A minibinder against a YqcC family protein

The starting design was a 66-residue minibinder, a phenylalanine-rich loop followed by two helices, set against a YqcC family protein from Luteimonas gilva. Nothing here was measured: every structure and outcome was computed.

Target sequence: MVLPRCADNQGRAMSGLHERALASADAIETELRRIGAWRDEPLPEGAYGFRKAFAADTMAFEEWLQFVLLPRVREIVATGGAFPPRSQVGTYAIRNLDGREDCERLIGLLCEFDYLFASA

Starting design: SFFFFFFFFGGGDLSSKEDVEEFRQLIKYILSTLKKRLKTKGDNSEKTKKRIKYLEEQLRLIDEEQ

The two are predicted to dock like this:
Amino acid sequence: MVLPRCADNQGRAMSGLHERALASADAIETELRRIGAWRDEPLPEGAYGFRKAFAADTMAFEEWLQFVLLPRVREIVATGGAFPPRSQVGTYAIRNLDGREDCERLIGLLCEFDYLFASA
Amino acid sequence: SFFFFFFFFGGGDLSSKEDVEEFRQLIKYILSTLKKRLKTKGDNSEKTKKRIKYLEEQLRLIDEEQ
């Protein structure tokens, strides 16, 4: 077993899945920023009181990506935690973003994100 | 199989049979639409094929849990 020491602050618990999920999260953030969907201001506190999937009752899908999905993925990576066995973020991305040309790459990234868990 | 429906939704109990069935029907609807578009010469893109493949895998995983 050969784990490089350069990953010691988080890498002792990191698996190949954690590494791929983090890379996917970084790519999603980069793309959200590229298309102008990344907000600099926080959401109102009440936005986090959502009761519907993807927080559809309190925020836009892009806001859910930025403020809910990506922080959760990064938290799991940082703590060496277990990911859920399933993800359907790509399904909602297709539903919400299909037909917007500026979002085609983002949709692809989110489908690839889900594939990380479908092969488990 | 309850465990396999914890997604990165951040919402309450997303493992309910009603929520899973709604997702299943959504996937079937999108698949039907994309397959129709693939049959026309106007939308035979690699993106459409990748989306169909993705959605078919998601549907397979849901159906295996039933």

The binder's Phe8 lay in a hydrophobic pocket lined by target residues including Leu69, Val73, Ile76, Phe113 and Phe117. Its first helix rested on target Gln88, Thr91 and Arg95. From the second, Tyr54 reached between target Gly90 and Tyr115, while Arg51 formed salt bridges with target Asp98 and Glu104. This design was the initial running best, and each variant was made from the running best of the moment.

The first variant combined Lys47Ala and Leu61Phe. Lys47 had rested against target Glu104, and Leu61 had grazed target Arg86. With both applied, predicted binding was maintained. Ala47 lost the contact and Phe61 settled against Arg86, so either the effects were small or they cancelled.

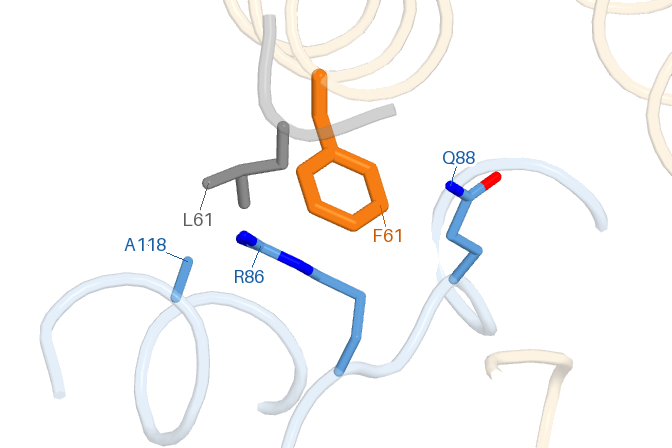
Leu61Phe beside target Arg86, Gln88 and Ala118, with the old side chain gray, the new one orange and target residues blue. In every panel, a dashed line is a polar contact in that particular model; the description keeps to bonds found in a majority of the models.

Phe6Asn and Lys47Arg replaced a phenylalanine that brushed target Pro85 and the lysine beside target Glu104. The pair was computed to come out level with the running best. Asn6 made no lasting contact, and Arg47 gained a salt bridge with Glu104. Such ion pairs may earn little where water competes for both charges.

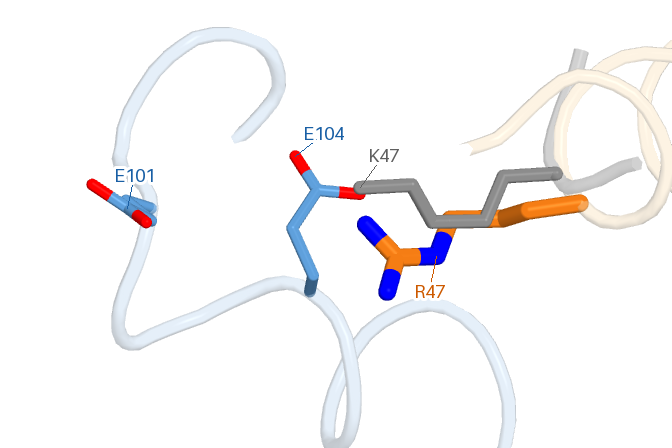
Lys47Arg near target Glu101 and Glu104.

Phe6Pro came with Ile30Leu, at a site that had only skimmed target Thr91 and Ile94. This variant's predicted affinity increased, and it became the running best. Pro6 still just brushed target Pro85, while Leu30 packed properly on Ile94. Better hydrophobic fit may have helped, as may a stiffer loop.

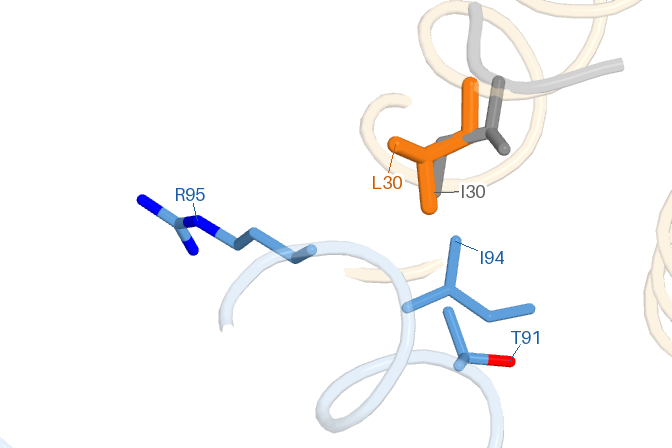
Ile30Leu with target Thr91, Ile94 and Arg95.

Phe9Ile and Glu65Met followed. In the running best it was Phe9 that filled the target's pocket, and Glu65 formed a salt bridge with target Arg86. The modelled binder gripped the target about as well as before. Ile9 kept part of the pocket, including target Phe113 and Phe117, and added a backbone hydrogen bond to Arg86, which perhaps offset the lost packing. Met65 lay against Arg86 without the salt bridge.

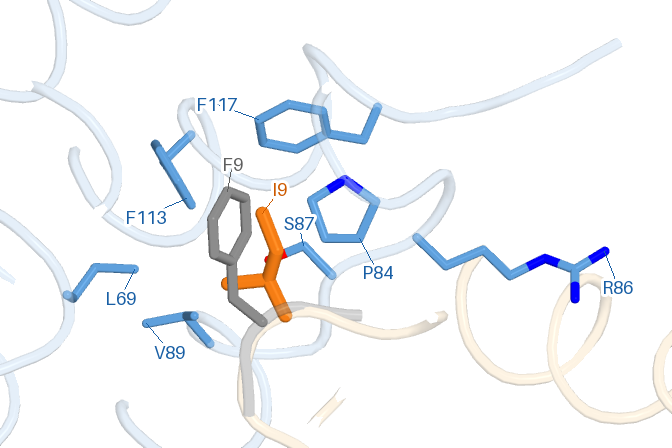
Phe9Ile among target Leu69, Pro84, Arg86, Ser87, Phe113 and Phe117.

Phe4Ala removed a ring with no steady partner, and Ile27Phe enlarged a residue in light contact with target Gln88 and Thr91. Under this variant, interaction was predicted to be strongly disfavoured. No reliable binding arrangement emerged. A ring at position 27 may have crowded the interface or the binder's own helices, but no contacts were available to show it.

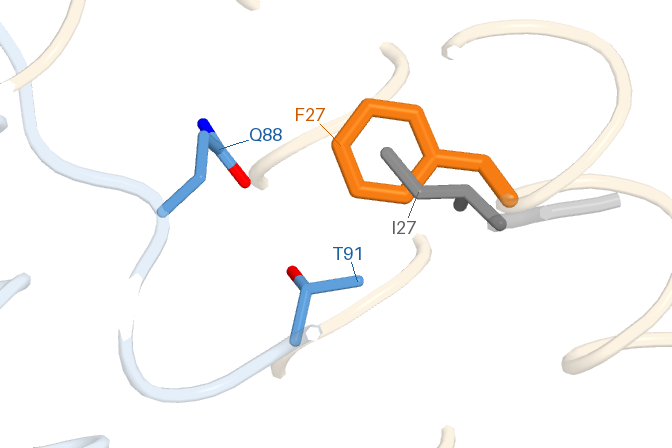
Ile27Phe near target Gln88 and Thr91.

Phe8Ala, Leu26Ala, Tyr54His and Leu55Tyr were made together. Phe8 had lain along target Arg86 to Gln88, Leu26 on target Thr91 and Arg95, and Leu55 on target Thr91 and Ile94. Tyr54 had packed against target Ile94, Cys111 and Tyr115 and hydrogen-bonded to Gly90, Thr91 and Asp114. Predicted binding after these changes was greatly reduced. The binder could not be placed with confidence, plausibly because so much of its contact surface changed at once.

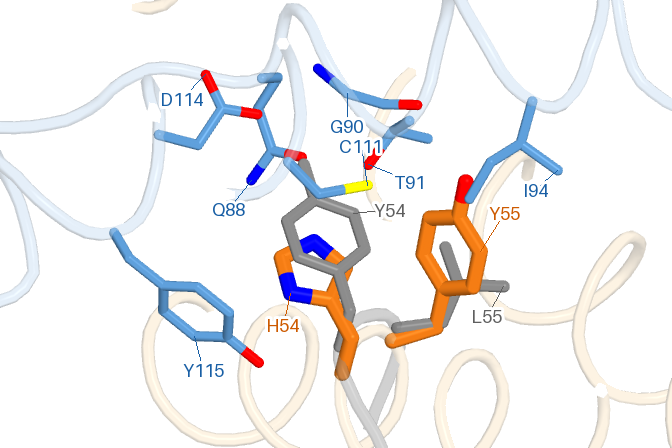
Tyr54His and Leu55Tyr, laid onto the earlier design's pose, near target Gly90, Thr91, Ile94, Asp114 and Tyr115.

Gly11Ser altered a loop residue without a steady partner, and Leu61Gln one that leaned on target Arg86. With these applied, binding was presumably maintained, according to the prediction. Ser11 grazed target Ala53, and Gln61 grazed target Arg86 and Ala118, suggesting that both sites were peripheral.

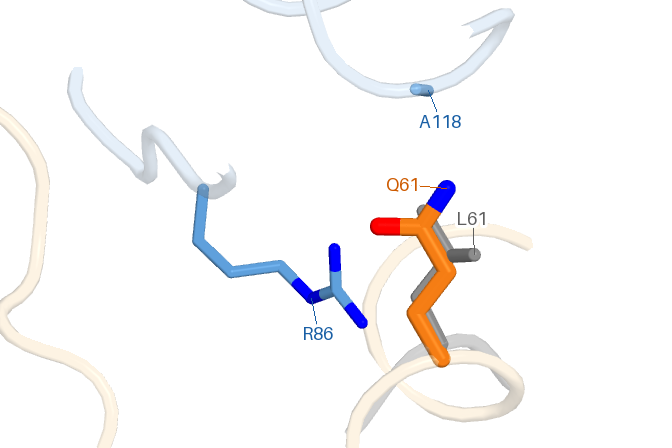
Leu61Gln beside target Arg86 and Ala118.

The next variant carried Phe4Trp, Phe23Met, Arg51Gln and Tyr54Ser. Phe4 had been free, and Phe23 had covered target Phe54, Gln88, Thr91 and Tyr92. Arg51 had held its salt bridges to the target, and Tyr54 its hydrogen-bonded site. The variant was predicted to fall far behind the running best, and it found no dependable pose. Serine could hardly fill the tyrosine's space, and glutamine lacks arginine's charge, though neither loss was tested alone.

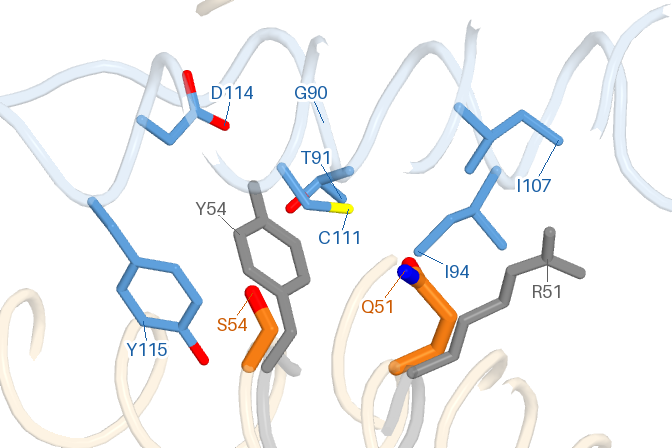
Tyr54Ser and Arg51Gln, laid onto the earlier design's pose, near target Thr91, Ile94, Ile107, Asp114 and Tyr115.

Tyr54Phe removed the hydroxyl from the ring beside target Gly90, Thr91 and Asp114, while Leu55Tyr enlarged its neighbour on target Thr91 and Ile94. Computed affinity decreased sharply, and the binder's placement was again uncertain. The hydroxyl's hydrogen bonding may have been needed, or a tyrosine may have been too bulky at position 55.

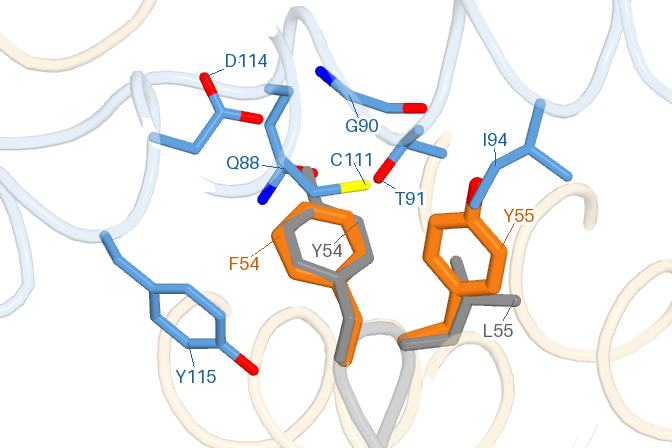
Tyr54Phe and Leu55Tyr, laid onto the earlier design's pose, near target Gly90, Thr91, Ile94 and Asp114.

Phe4Ser and Ser15Val, both at sites without steady contacts, accompanied Arg51Asn and Ile62Val. Arg51 had packed on target Ile94 and Ile107 besides pairing with Asp98 and Glu104, and Ile62 had brushed target Gln88. This binder was expected to grip about the same. It shifted position, and Asn51 kept only the Ile94 contact. The salt bridges therefore seemed dispensable, at least in this combination.

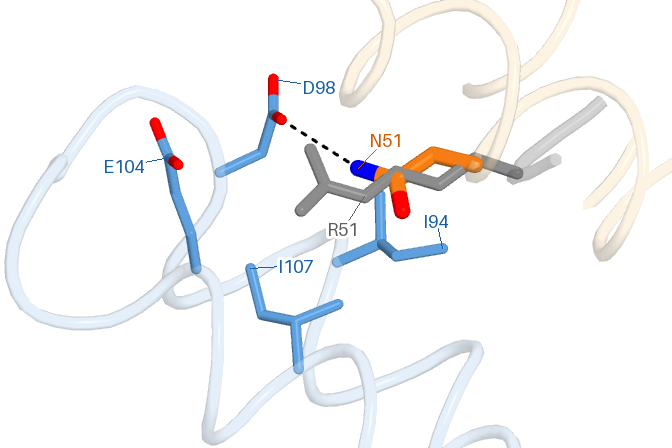
Arg51Asn with target Ile94, Asp98, Glu104 and Ile107.

Asp13Gly changed a loop residue with no regular partner, and Glu57Phe one lying on target Tyr115. Interaction was predicted to be favoured, and this variant became the running best. Phe57 packed on target Tyr115 and Ala118, the binder's Gln58 gained a hydrogen bond to the backbone of target Ser87, and its Phe23 left target Tyr92. A ring probably suited that nonpolar patch better than a carboxylate, although Gly13, which made no contact, might have helped by freeing the loop.

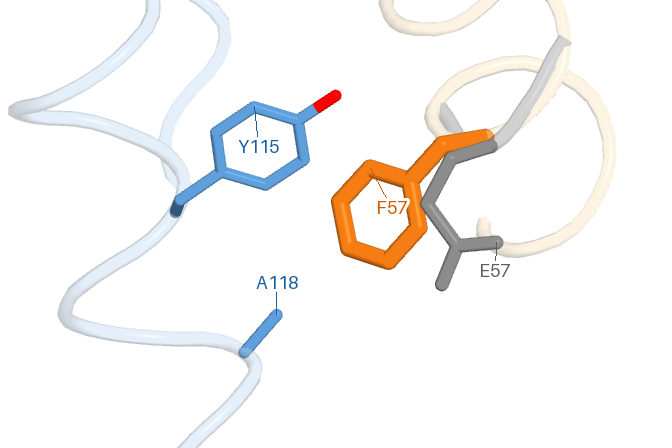
Glu57Phe against target Tyr115 and Ala118.

Gly10Glu, Phe23Ile, Ile27Ala and Leu30Phe came next. Gly10 had made a backbone hydrogen bond with target Phe54, and Phe23 had packed on target Phe54, Gln88 and Thr91. Ile27 had skimmed the latter two, and Leu30 had rested on target Ile94 and Arg95. Predicted binding afterwards was much reduced. The pose moved, Glu10 and Ala27 had no steady partners, and Ile23 made only glancing contact, though Phe30 kept its neighbours. The binder's Phe9 also lost target Leu69 and Val73. A new salt bridge from its Glu22 to target Arg95 apparently could not repay the thinner packing.

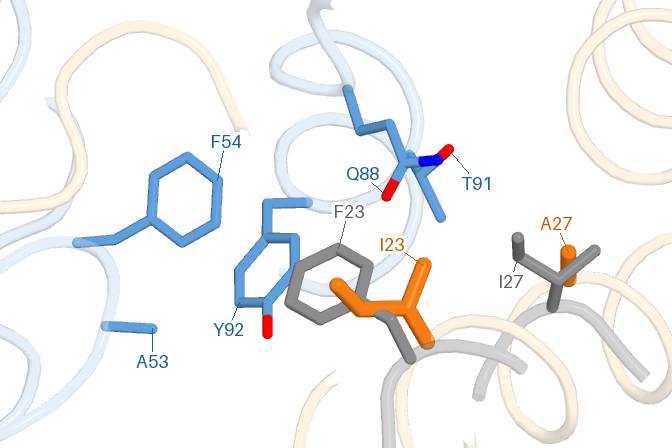
Phe23Ile and Ile27Ala near target Phe54, Gln88, Thr91 and Tyr92.

Phe7Tyr, Phe9Met, Leu26Phe and Leu61Trp were also tried together. Phe7 had brushed target Pro84 to Arg86, and Phe9 had filled the pocket. Leu26 had lain on target Thr91 and Arg95, and Leu61 had grazed target Arg86 and Ala118. With these applied, modelled binding was greatly reduced. In a shifted pose, Met9 touched target Val68, Leu69 and Arg72 but neither Phe113 nor Phe117, and the binder's Phe5 took over only part of the pocket. Tyr7 skimmed target Ala53, and Phe26 lost Thr91. Trp61 gained contacts around target Arg86 and Phe117, but poorer pocket filling may have outweighed them.

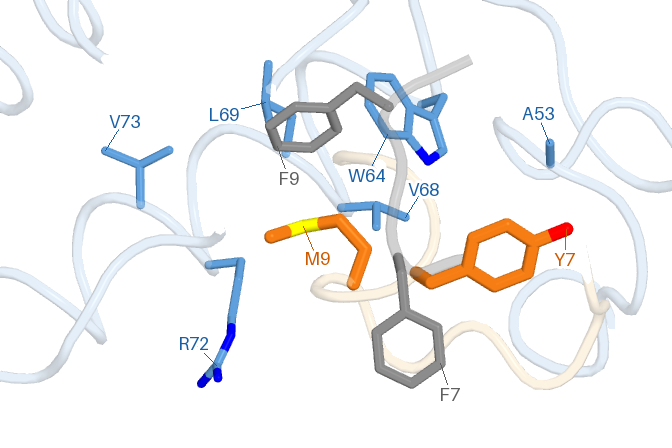
Phe9Met and Phe7Tyr, with the old binder laid onto the new pose, near target Ala53, Val68, Leu69 and Arg72.

Another variant joined Pro6Val, Phe8Gln, Lys47Arg and Tyr54Lys. Pro6 had been free, Phe8 had lain on target Arg86, Lys47 had grazed target Glu104, and Tyr54 had sat between target Gly90 and Tyr115. It was computed to come out far behind the running best, with no trustworthy pose. Since Lys47Arg had been tolerated earlier, suspicion fell chiefly on lysine, a flexible, charged substitute for a tightly packed ring.

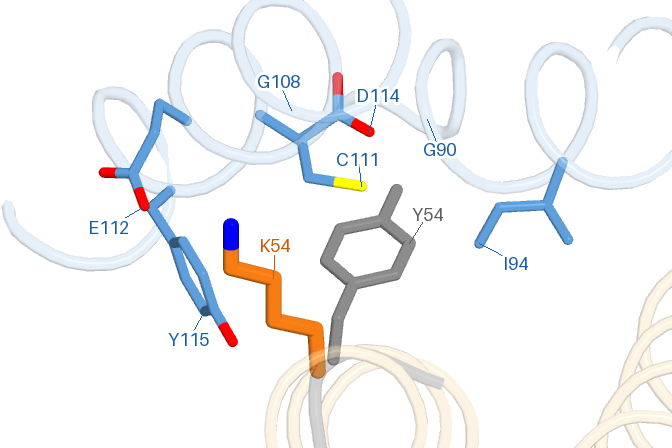
Tyr54Lys, laid onto the earlier design's pose, near target Gly90, Ile94, Cys111, Asp114 and Tyr115.

Phe9Pro replaced the pocket residue, alongside Gly12Trp, Phe23Met and Lys50Arg. Gly12 had brushed the target near Ala53, Phe23 had covered target Phe54, Gln88 and Thr91, and Lys50 had no steady partner. Predicted affinity increased, making this the running best. The pose shifted, and Trp12 took over the pocket, reaching target Trp64, Leu69, Val73, Ile76, Val89 and Phe113 and hydrogen-bonding to Ser87. Pro9 lay lightly outside it, Met23 kept the old contacts, and Arg50 remained free. The binder's Gly13 and Leu14 now met target Phe54, and its Gly10 bonded to target Gln88. The indole, a large nonpolar surface with a hydrogen-bond donor, was the likeliest contributor, though it was not tested alone.

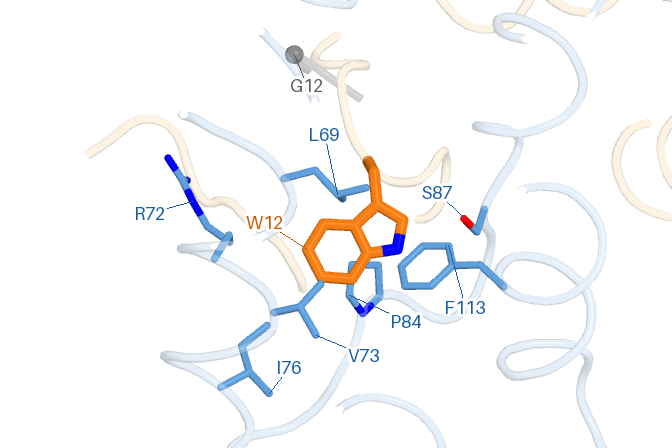
Gly12Trp, with the old binder laid onto the new pose, among target Leu69, Arg72, Val73, Ile76, Ser87 and Phe113.

Leu14Gln and Tyr54Arg altered the leucine on target Phe54 and the tyrosine bonded to target Gly90, Thr91 and Asp114. This binder was predicted to grip far worse, and no clear placement was found. Arginine offers hydrogen bonds but probably could not reproduce the phenol's shape, and glutamine may also have weakened the loop's packing.

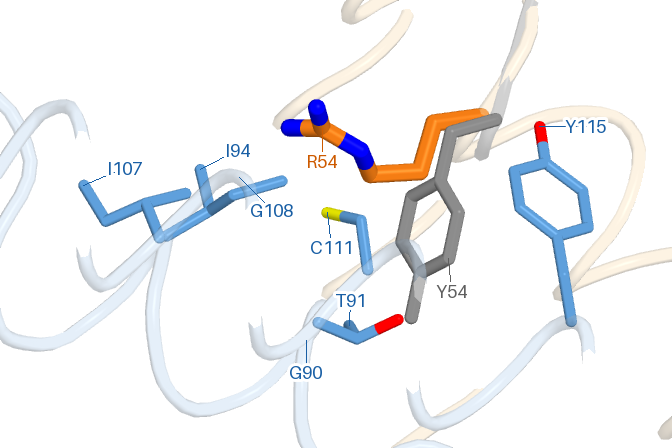
Tyr54Arg, laid onto the earlier design's pose, near target Gly90, Thr91, Ile94, Cys111 and Tyr115.

Phe5Ile changed a residue with no lasting contact, and Met23Asn one packed on target Phe54, Gln88 and Thr91. Interaction was computed to be disfavoured. Ile5 stayed free, while Asn23 kept only a hydrogen bond to Gln88. The binder's Gly10 lost its own bond to Gln88, and its Tyr54 stopped packing on Thr91. A short polar side chain was apparently a poor exchange for nonpolar coverage.

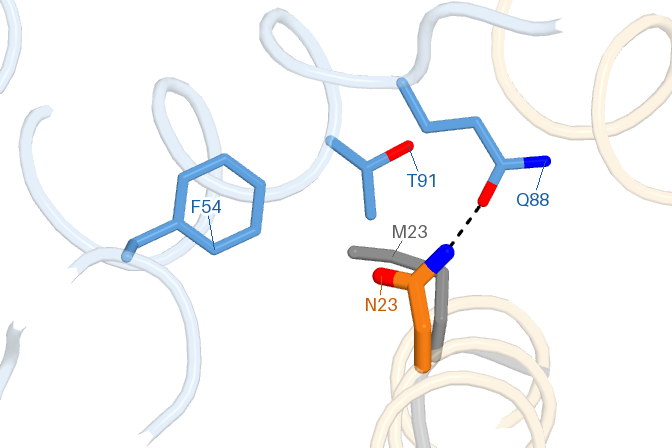
Met23Asn beside target Phe54, Gln88 and Thr91.

Leu26Met and Gln58Lys replaced the leucine on target Thr91 and Arg95 and the glutamine bonded to the backbone of target Ser87. Predicted binding after this pair was reduced. Met26 exchanged Thr91 for target Tyr92, while Lys58 kept the bond and packed on target Gln88. The cost may have arisen in the loop, where the binder's Trp12 lost target Trp64 and its Ser87 hydrogen bond, and its Gly10 released Gln88.

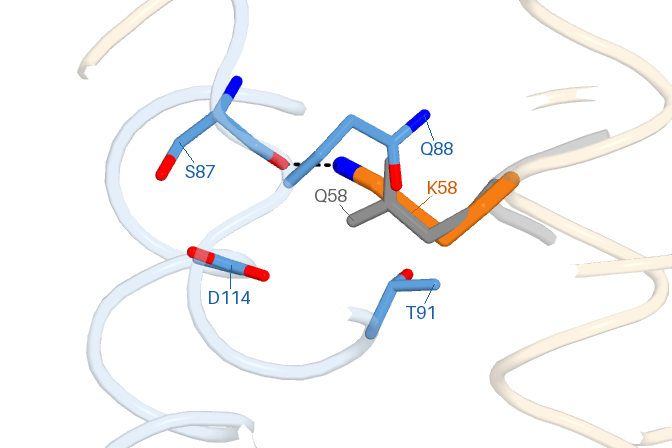
Gln58Lys near target Ser87, Gln88, Thr91 and Asp114.

The best design overall was the variant that introduced Trp12. It carried Phe6Pro, Phe9Pro, Gly12Trp, Asp13Gly, Phe23Met, Ile30Leu, Lys50Arg and Glu57Phe, and was predicted to bind far better than the start, with a confidently modelled interface.

Final design: SFFFFPFFPGGWGLSSKEDVEEMRQLIKYLLSTLKKRLKTKGDNSEKTKRRIKYLEFQLRLIDEEQ

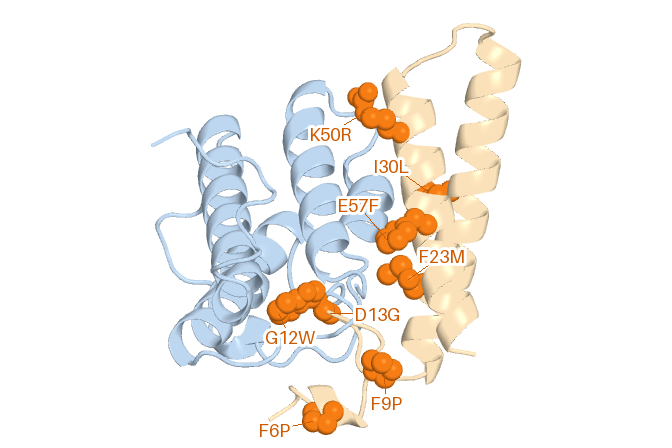
The final complex, with the target pale blue, the binder pale orange and side chains that differ from the start as orange spheres.

Against this target, the predictions favoured two anchors. One was a large hydrophobic side chain in the pocket around target Leu69, Val73 and Phe113, best supplied by the binder's Trp12. The other was the binder's Tyr54, packed and hydrogen-bonded among target Gly90, Thr91 and Asp114. Every variant replacing it fared far worse, although each carried other substitutions too.

Around these anchors, the favoured binder had methionine or phenylalanine at 23, leucines at 26, 30 and 55 over target Thr91, Ile94 and Arg95, phenylalanine at 57 on target Tyr115, and glutamine at 58. Salt bridges from binder positions 47, 51 and 65 appeared optional. The predictions argued against combinations that left the pocket poorly filled, put a short polar residue at 23, or forced aromatic rings into 26, 27 or 55.